# Designing a minibinder for an ArsR family regulator

The target is a bacterial regulatory protein of the ArsR family, from Thiotrichales.

Target sequence: MSSITNFLKVISDKNRLIILYVLNKNTLCVCDIQKLISLTQGALSIQLKNLVTTGLLESFKQGKWVFYKLDKNIPKYQLNILNELFKQVDKDEEVQQIISRLEISEICKI

Starting binder: SESESGFSEFDNAILTILFRALIKLAADLLGKSEEELEEKFQDEFEEAKRRPKNVSEAVEELEDLAEEYVEEQESSG

Folding the sequences together gives this model.
């Protein structure tokens, strides 16, 4: 019960859902993700590290920079729930307007 | 009334998906029908859509209720 309820609680946050949505399609660093949501870089870094710890994101270094992407080992039932949520993000005009601002910065390009 | 609705259409859709996922979890743990449990918690689900400040708080309330119910059923069995 507790591990599944923790997963549902984690993905119920709008900022975390937006983060997961864009990282499902992209491999990004903090500065690019920060363009999409109203968090300080410090708060965003904490969110990203927590998502790694919970098994939803993985990170890697390339050069000096840390990049994030969706974890390749997410259980299928969690992916199924995430994909249902992502369909709602696809339809939401407010969130899509936010996501349309995504520009991968020169710093984060590999 | 319209003052009761605190959630956007997006938030309601998200909460509905998460509620159904929670019900499936509880039903699988108890060996019960999802339809039976969904009906059992429908009033609580509708109330959660009216009161809370955000989806995360609504999910937490529903999780607490579901966990309490599962514990009751397991201890009585």
């Amino acid at each position: 019960m507790s591990s599944i309820t923790n997963f549902l609680k984690v993905i119920s946050d709008k900022n975390r859902l937006i983060i997961l949505y864009v990282l499902n399609k992209n491999t990004l660093c903090v500065c690019d993700i920060q363009k999409l949501i109203s968090l300080t870089q410090g708060a965003l870094s904490i969110q990203l590290k927590n998502l790694v710890t919970t098994g939803l994101l993985e990170s890697f270094k390339q050069g000096k920079w840390v990049f994030y992407k969706l974890d390749k080992n997410i259980p299928k039932y969690q992916l199924n729930i995430l994909n249902e949520l992502f369909k709602q993000v696809d339809k939401d005009e407010e969130v899509q307007q936010i996501i349309s601002r995504l520009e991968i910065s020169e710093i984060c390009k590999i | 009334s319209e003052s009761e609705s605190g959630f956007s259409e997006f938030d309601n859709a998200i909460l509905t998906i998460l509620f159904r996922a929670l019900i499936k979890l509880a039903a699988d743990l108890l060996g019960k029908s999802e339809e039976e449990l969904e009906e059992k918690f429908q009033d609580e689900f509708e109330e959660a859509k009216r009161r809370p400040k955000n989806v995360s708080e609504a999910v937490e309330e529903l999780e607490d209720l579901a966990e309490e119910y599962v514990e009751e059923q397991e201890s009585s069995g």

Every structure here is computed, and every effect comes from comparing modelled interfaces rather than from measurement.

1. What does Leu18Pro + Glu60Leu, in helices 1 and 3, do to the starting binder, our first baseline? Prediction: binding is much weaker. In the baseline, Leu18 rests against the target's Ile11, Ser12 and Leu85, and Glu60 forms a salt bridge with target Lys9. The model cannot place the new design reliably. Proline tends to disrupt a helix and leucine cannot pair with a charge, so either change could be responsible.

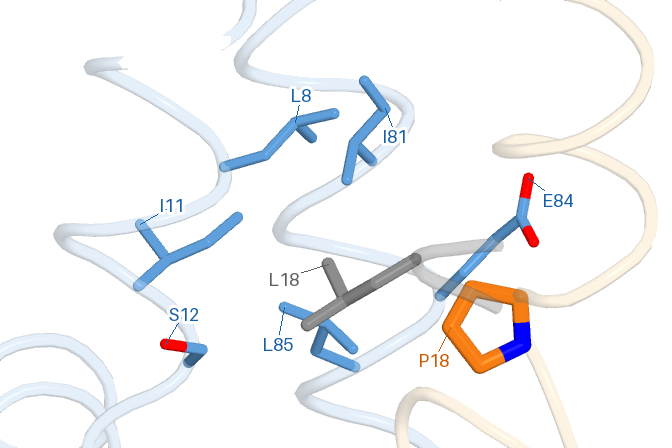
Leu18Pro, laid onto the baseline pose near target Ile11, Ser12 and Leu85, with the old side chain gray, the new one orange and target residues blue. Throughout, dashed lines are the polar contacts of just the one model drawn; the text goes by what most predictions agree on, which may be fewer bonds.

2. How does the binder fare with Phe10Leu + Ser56Ala, in helices 1 and 3? Prediction: it binds worse in the model. Leucine keeps the ring's contacts with target Gln88, Val89 and Asp92 but misses Lys14. Alanine still touches target Ser12 but lacks the hydroxyl that hydrogen-bonds to it, and binder Ile14 loses target Gln88. Both side chains shrink, and their costs cannot be separated.

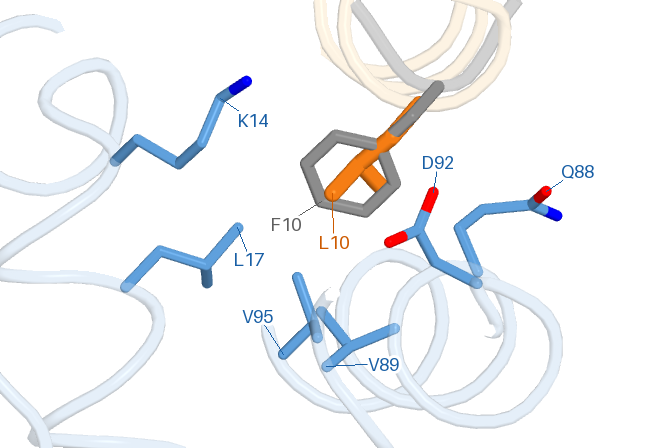
Phe10Leu with target Lys14, Gln88, Val89 and Asp92.

3. What follows from Val55Met + Glu67Gln, both in helix 3? Prediction: the effect is strongly negative. Methionine presses on target Ser12, which valine only grazes, while binder Ser56 loses its packing and hydrogen bond there. Gln67 stays against target Met1 but gives up glutamate's hydrogen bond to Thr5. The new packing may be poor compensation for the lost polar contacts.

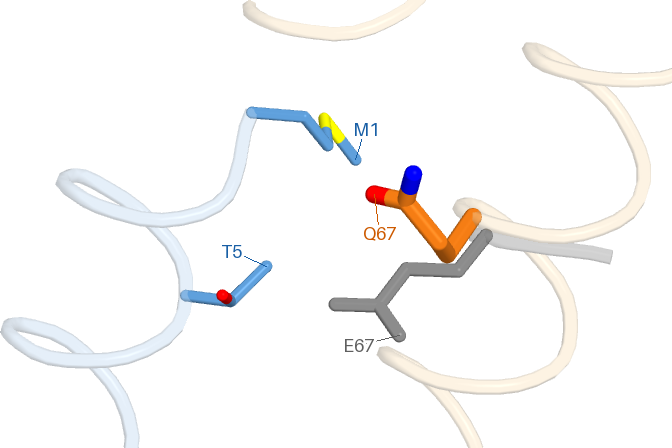
Glu67Gln beside target Met1 and Thr5.

4. What if helix 1 carries Phe10Leu + Leu22Arg? Prediction: the design is less likely to bind. Leu10 again misses target Lys14, while Arg22 keeps leucine's contact with target Leu8. Binder Asp11 gains a salt bridge to target Lys14, and binder Glu63 a hydrogen bond to target Thr5, but the binder's Ile14 and Leu29 part from target Gln88 and Met1, respectively. The polar gains apparently fail to offset the thinner packing.

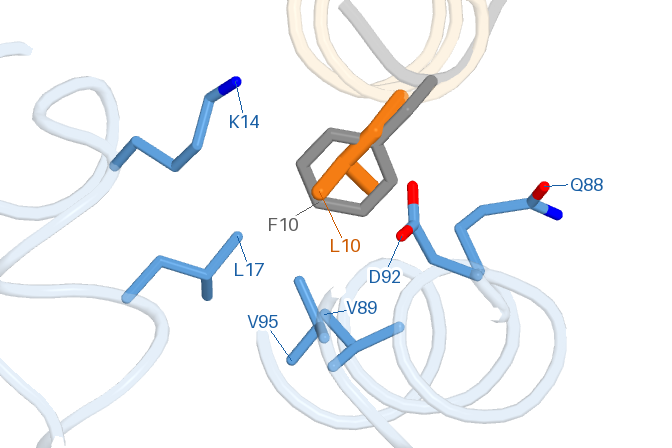
Phe10Leu among target Lys14, Gln88, Asp92 and Val95.

5. How does Ile14Ala + Ile17His, on neighbouring turns of helix 1, compare with the baseline? Prediction: it is far less likely to bind. Both isoleucines lie against target Leu85 and Gln88, and Ile17 also reaches target Glu84. No dependable bound arrangement emerges for the new design. Removing two adjacent hydrophobic side chains plausibly takes too much from the helix's binding face.

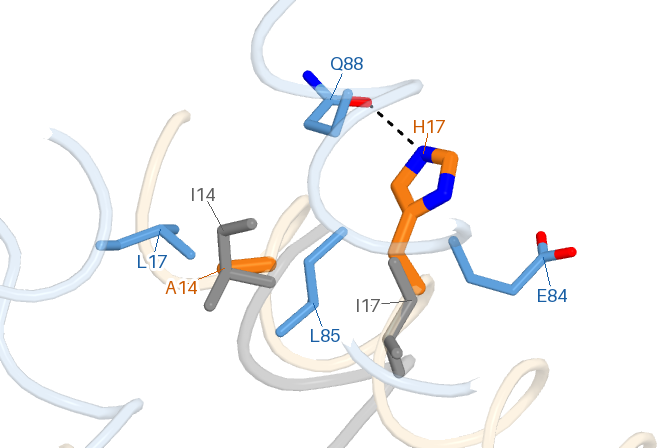
Ile14Ala + Ile17His with target Leu17, Glu84, Leu85 and Gln88.

6. What is the effect of Glu44Asp + Glu63Ile, in helices 2 and 3? Prediction: binding is stronger, and this design becomes the baseline. Position 44 makes no consistent contact with the target as either residue. Glu63 touches only target Thr5, whereas isoleucine fits against Thr5, Leu8 and Lys9, and binder Val70 now meets target Met1. Broader nonpolar packing at position 63 is the likelier explanation, although neither change is tested alone.

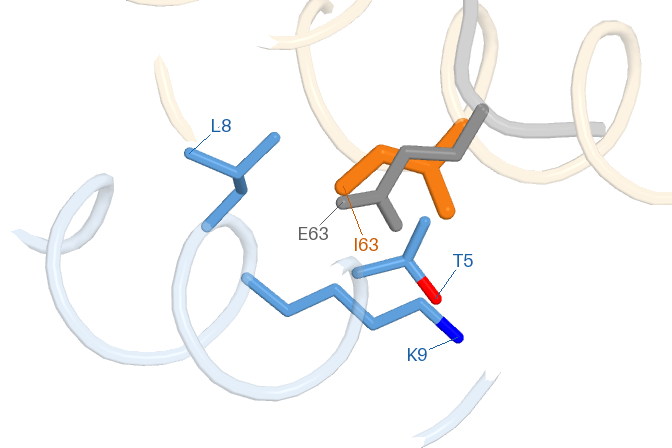
Glu63Ile with target Thr5, Leu8 and Lys9.

7. Where does Ile17Trp + Ser56His, in helices 1 and 3, take the new baseline? Prediction: the effect is negative. Tryptophan covers the same target residues as isoleucine, namely Glu84, Leu85 and Gln88. His56 keeps a hydrogen bond to target Ser12 and adds one to the backbone of Lys9, but loses serine's packing on Ser12. These contacts do not clearly explain the decline.

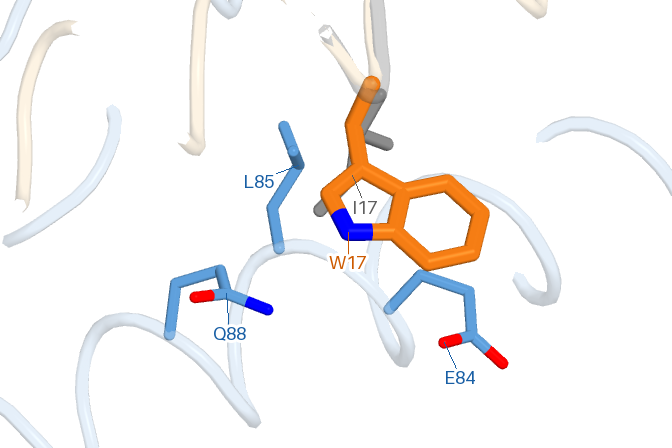
Ile17Trp beside target Glu84, Leu85 and Gln88.

8. What comes of Ile14Leu + Glu67Leu, in helices 1 and 3? Prediction: binding is about the same, so the baseline stays. Binder Leu14 retains target Leu85 and Gln88 and adds the target's Leu17. Leu67 keeps target Met1 but loses both the packing and the hydrogen bond at Thr5, and binder Val70 leaves Met1. A gain on one helix may cancel a loss on the other.

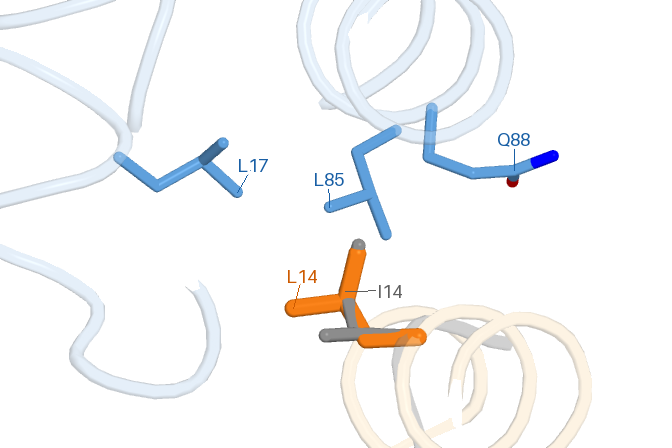
Ile14Leu with target Leu17, Leu85 and Gln88.

9. What about Ile14Ser + Glu67His at the same positions? Prediction: this design binds much worse, and the model finds no convincing placement for it. The changes remove the isoleucine that lies on target Leu85 and Gln88 and the glutamate that engages target Met1 and Thr5. Together with design 5, this suggests that position 14 needs a sizeable hydrophobic side chain, though both designs carry a second change.

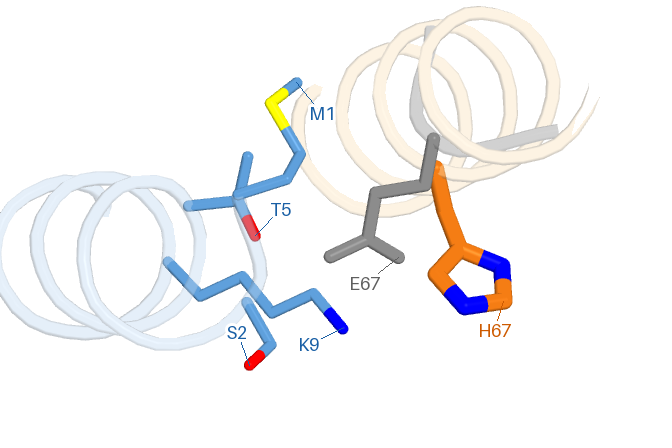
Glu67His, laid onto the baseline pose near target Met1, Ser2, Thr5 and Lys9.

10. How does the model treat Leu22Tyr + Glu67Leu, in helices 1 and 3? Prediction: binding is weaker. Tyrosine keeps leucine's contact with target Leu8 and extends to Met1 and Thr5. Leu67 touches Thr5 without a hydrogen bond, and both it and binder Val70 lose Met1. The ring may be competing with helix 3 for the same stretch of the target.

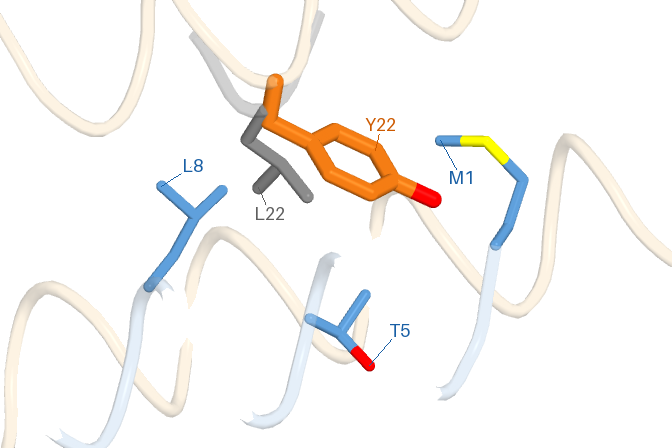
Leu22Tyr with target Met1, Thr5 and Leu8.

11. What happens with Ile17His + Glu60Asp, in helices 1 and 3? Prediction: the effect is roughly neutral, and the baseline is kept. Histidine loses target Glu84 but stays on Leu85 and Gln88, adding a hydrogen bond to the latter that may compensate. In this baseline, binder Glu60 only brushes target Lys9, and aspartate does likewise, so shortening it probably costs little.

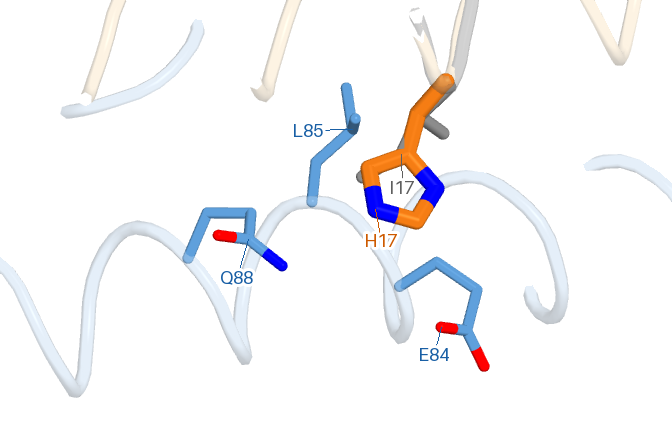
Ile17His beside target Glu84, Leu85 and Gln88.

12. And if the pairing across those helices is Ile17His + Val59His? Prediction: the design is much less likely to bind. His17 behaves as in design 11. His59 keeps valine's contact with target Ser12 and adds Leu8, while binder Phe10 loses target Val95. Since His17 is tolerated in design 11, suspicion falls on His59, whose polar ring may be ill suited to lying against a leucine.

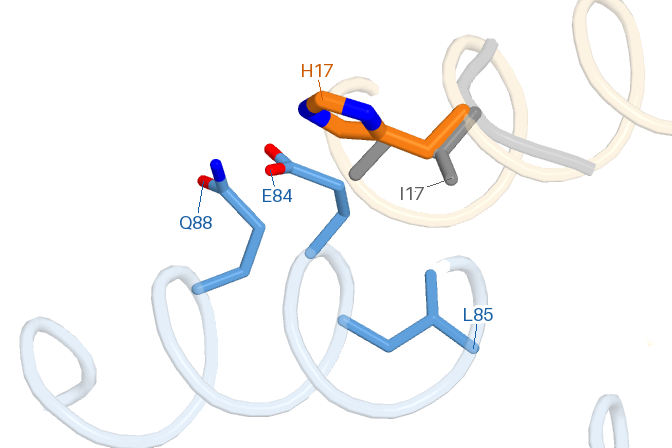
Ile17His with target Glu84, Leu85 and Gln88 around it.

13. What does Phe10Ile + Val59Tyr do in helices 1 and 3? Prediction: the design binds worse. Phe10 nestles against target Gln88, Val89, Asp92 and Val95, whereas isoleucine merely skims Gln88 and Asp92. Tyr59 adds target Leu8 to the existing Ser12 contact, and binder Glu60 regains its salt bridge with target Lys9. Losing the ring at position 10 may outweigh these gains, though tyrosine could carry its own cost.

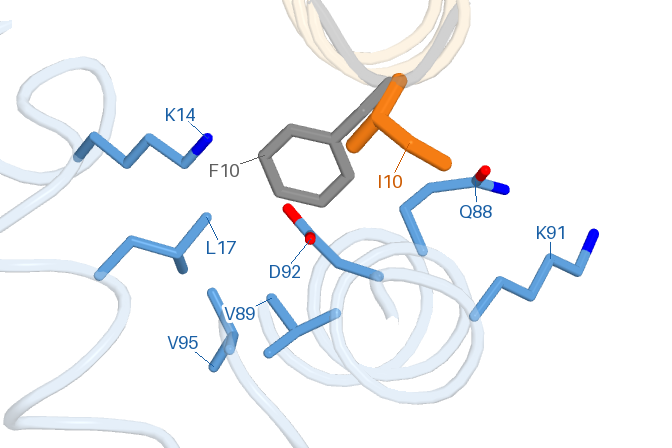
Phe10Ile among target Gln88, Val89, Asp92 and Val95.

14. How does Ala13Gln + Ser56Arg, in helices 1 and 3, turn out? Prediction: binding is essentially unchanged, and neither change is carried forward. Glutamine touches target Gln88 just as alanine does. Arginine stays against target Ser12 but exchanges serine's hydrogen bond for a salt bridge with Asp13, in a target loop. One polar interaction seems to stand in for another.

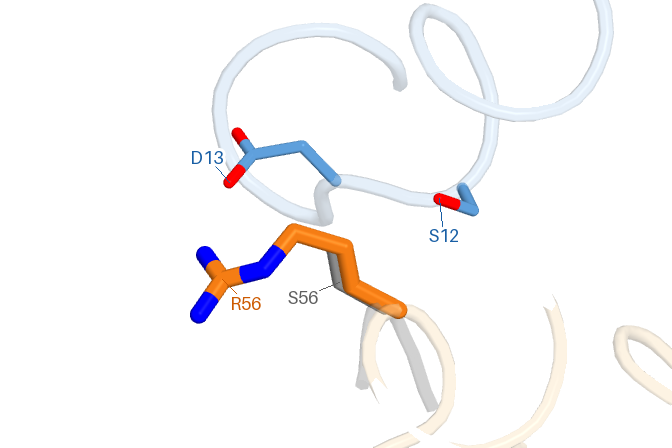
Ser56Arg with target Ser12 and Asp13.

15. What results when helix 3 takes Val55Asp + Glu67Ile? Prediction: the effect is negative. Position 55 hardly reaches target Ser12 with either residue, but its neighbour Ser56 loses the hydrogen bond there. Ile67 rests on target Thr5 without glutamate's hydrogen bond, and both it and binder Val70 lose target Met1. Helix 3 thus appears less well anchored in two places.

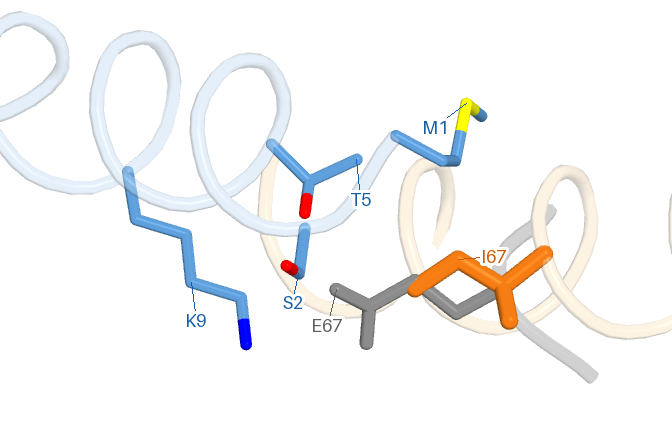
Glu67Ile near target Met1, Ser2, Thr5 and Lys9.

16. Where does Ile17Gln + Leu25Val, both in helix 1, leave the binder? Prediction: it is about as likely to bind as the baseline, which stays. Gln17 keeps target Leu85 but loses Glu84 and Gln88. Val25 keeps target Ile4 but loses Leu8 and Tyr77, and binder Val70 leaves target Met1. These particular contacts apparently contribute little.

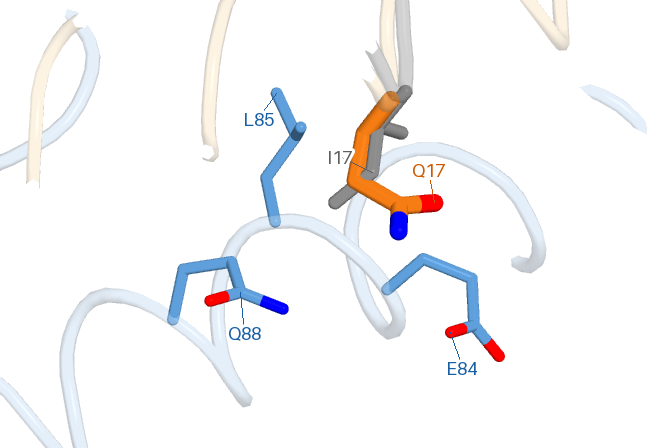
Ile17Gln beside target Glu84, Leu85 and Gln88.

17. What should we expect from Ala21Glu + Val59Met, in helices 1 and 3? Prediction: binding is stronger, and both changes are kept. Glu21 retains target Ile81, Met59 retains target Ser12, and both now reach target Leu8. Against that, Glu21 sits near the like-charged target Glu84, binder Ser56 loses its packing and hydrogen bond with Ser12, and binder Glu67 loses its packing on target Thr5. Fuller coverage of Leu8 by two flexible side chains may outweigh these costs, but neither can be credited alone.

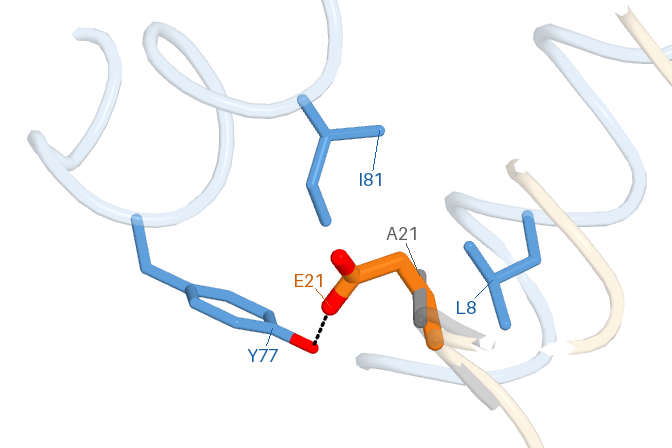
Ala21Glu with target Leu8, Tyr77 and Ile81.

Design 17 is the best overall, carrying Ala21Glu + Glu44Asp + Val59Met + Glu63Ile. It is predicted to bind better than the starting binder, and its interface is modelled with confidence.

Final binder: SESESGFSEFDNAILTILFRELIKLAADLLGKSEEELEEKFQDDFEEAKRRPKNVSEAMEELIDLAEEYVEEQESSG

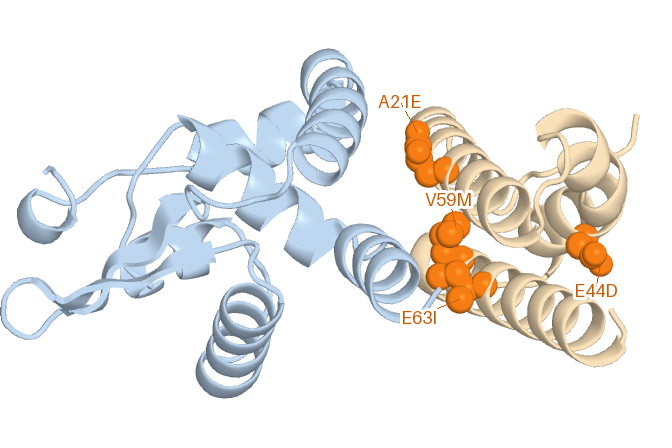
The final complex, with the target pale blue, the binder pale orange and the side chains that differ from the start as orange spheres.

What does this target want from a binder? The predictions favor a largely hydrophobic face built from helices 1 and 3. On helix 1, they favor an aromatic Phe10 against target Gln88, Val89, Asp92 and Val95, and isoleucine or leucine at position 14 against target Leu85. Binder Leu18 spans target Ile11, Ser12 and Leu85, while the binder's Leu22, Leu25 and Leu29 continue the face over target Leu8, Ile4 and Met1. Position 17 is more forgiving, accepting histidine or glutamine in some pairings.

Both improvements bring side chains toward target Leu8, through Ile63 in one case and Met59 with Glu21 in the other. Contact alone is insufficient, since histidine and tyrosine at position 59 also reach Leu8 in designs predicted to bind worse. The model also favors keeping binder Glu67, which touches target Met1 and hydrogen-bonds to Thr5: no design that replaces it improves. The polar contacts of binder Ser56 and Glu60 look dispensable, as the final design does without them.

The predictions argue against proline within helix 1, small side chains at position 14, loss of the ring at position 10, and polar rings at position 59. Because every design changes two residues at once, each of these preferences remains an inference.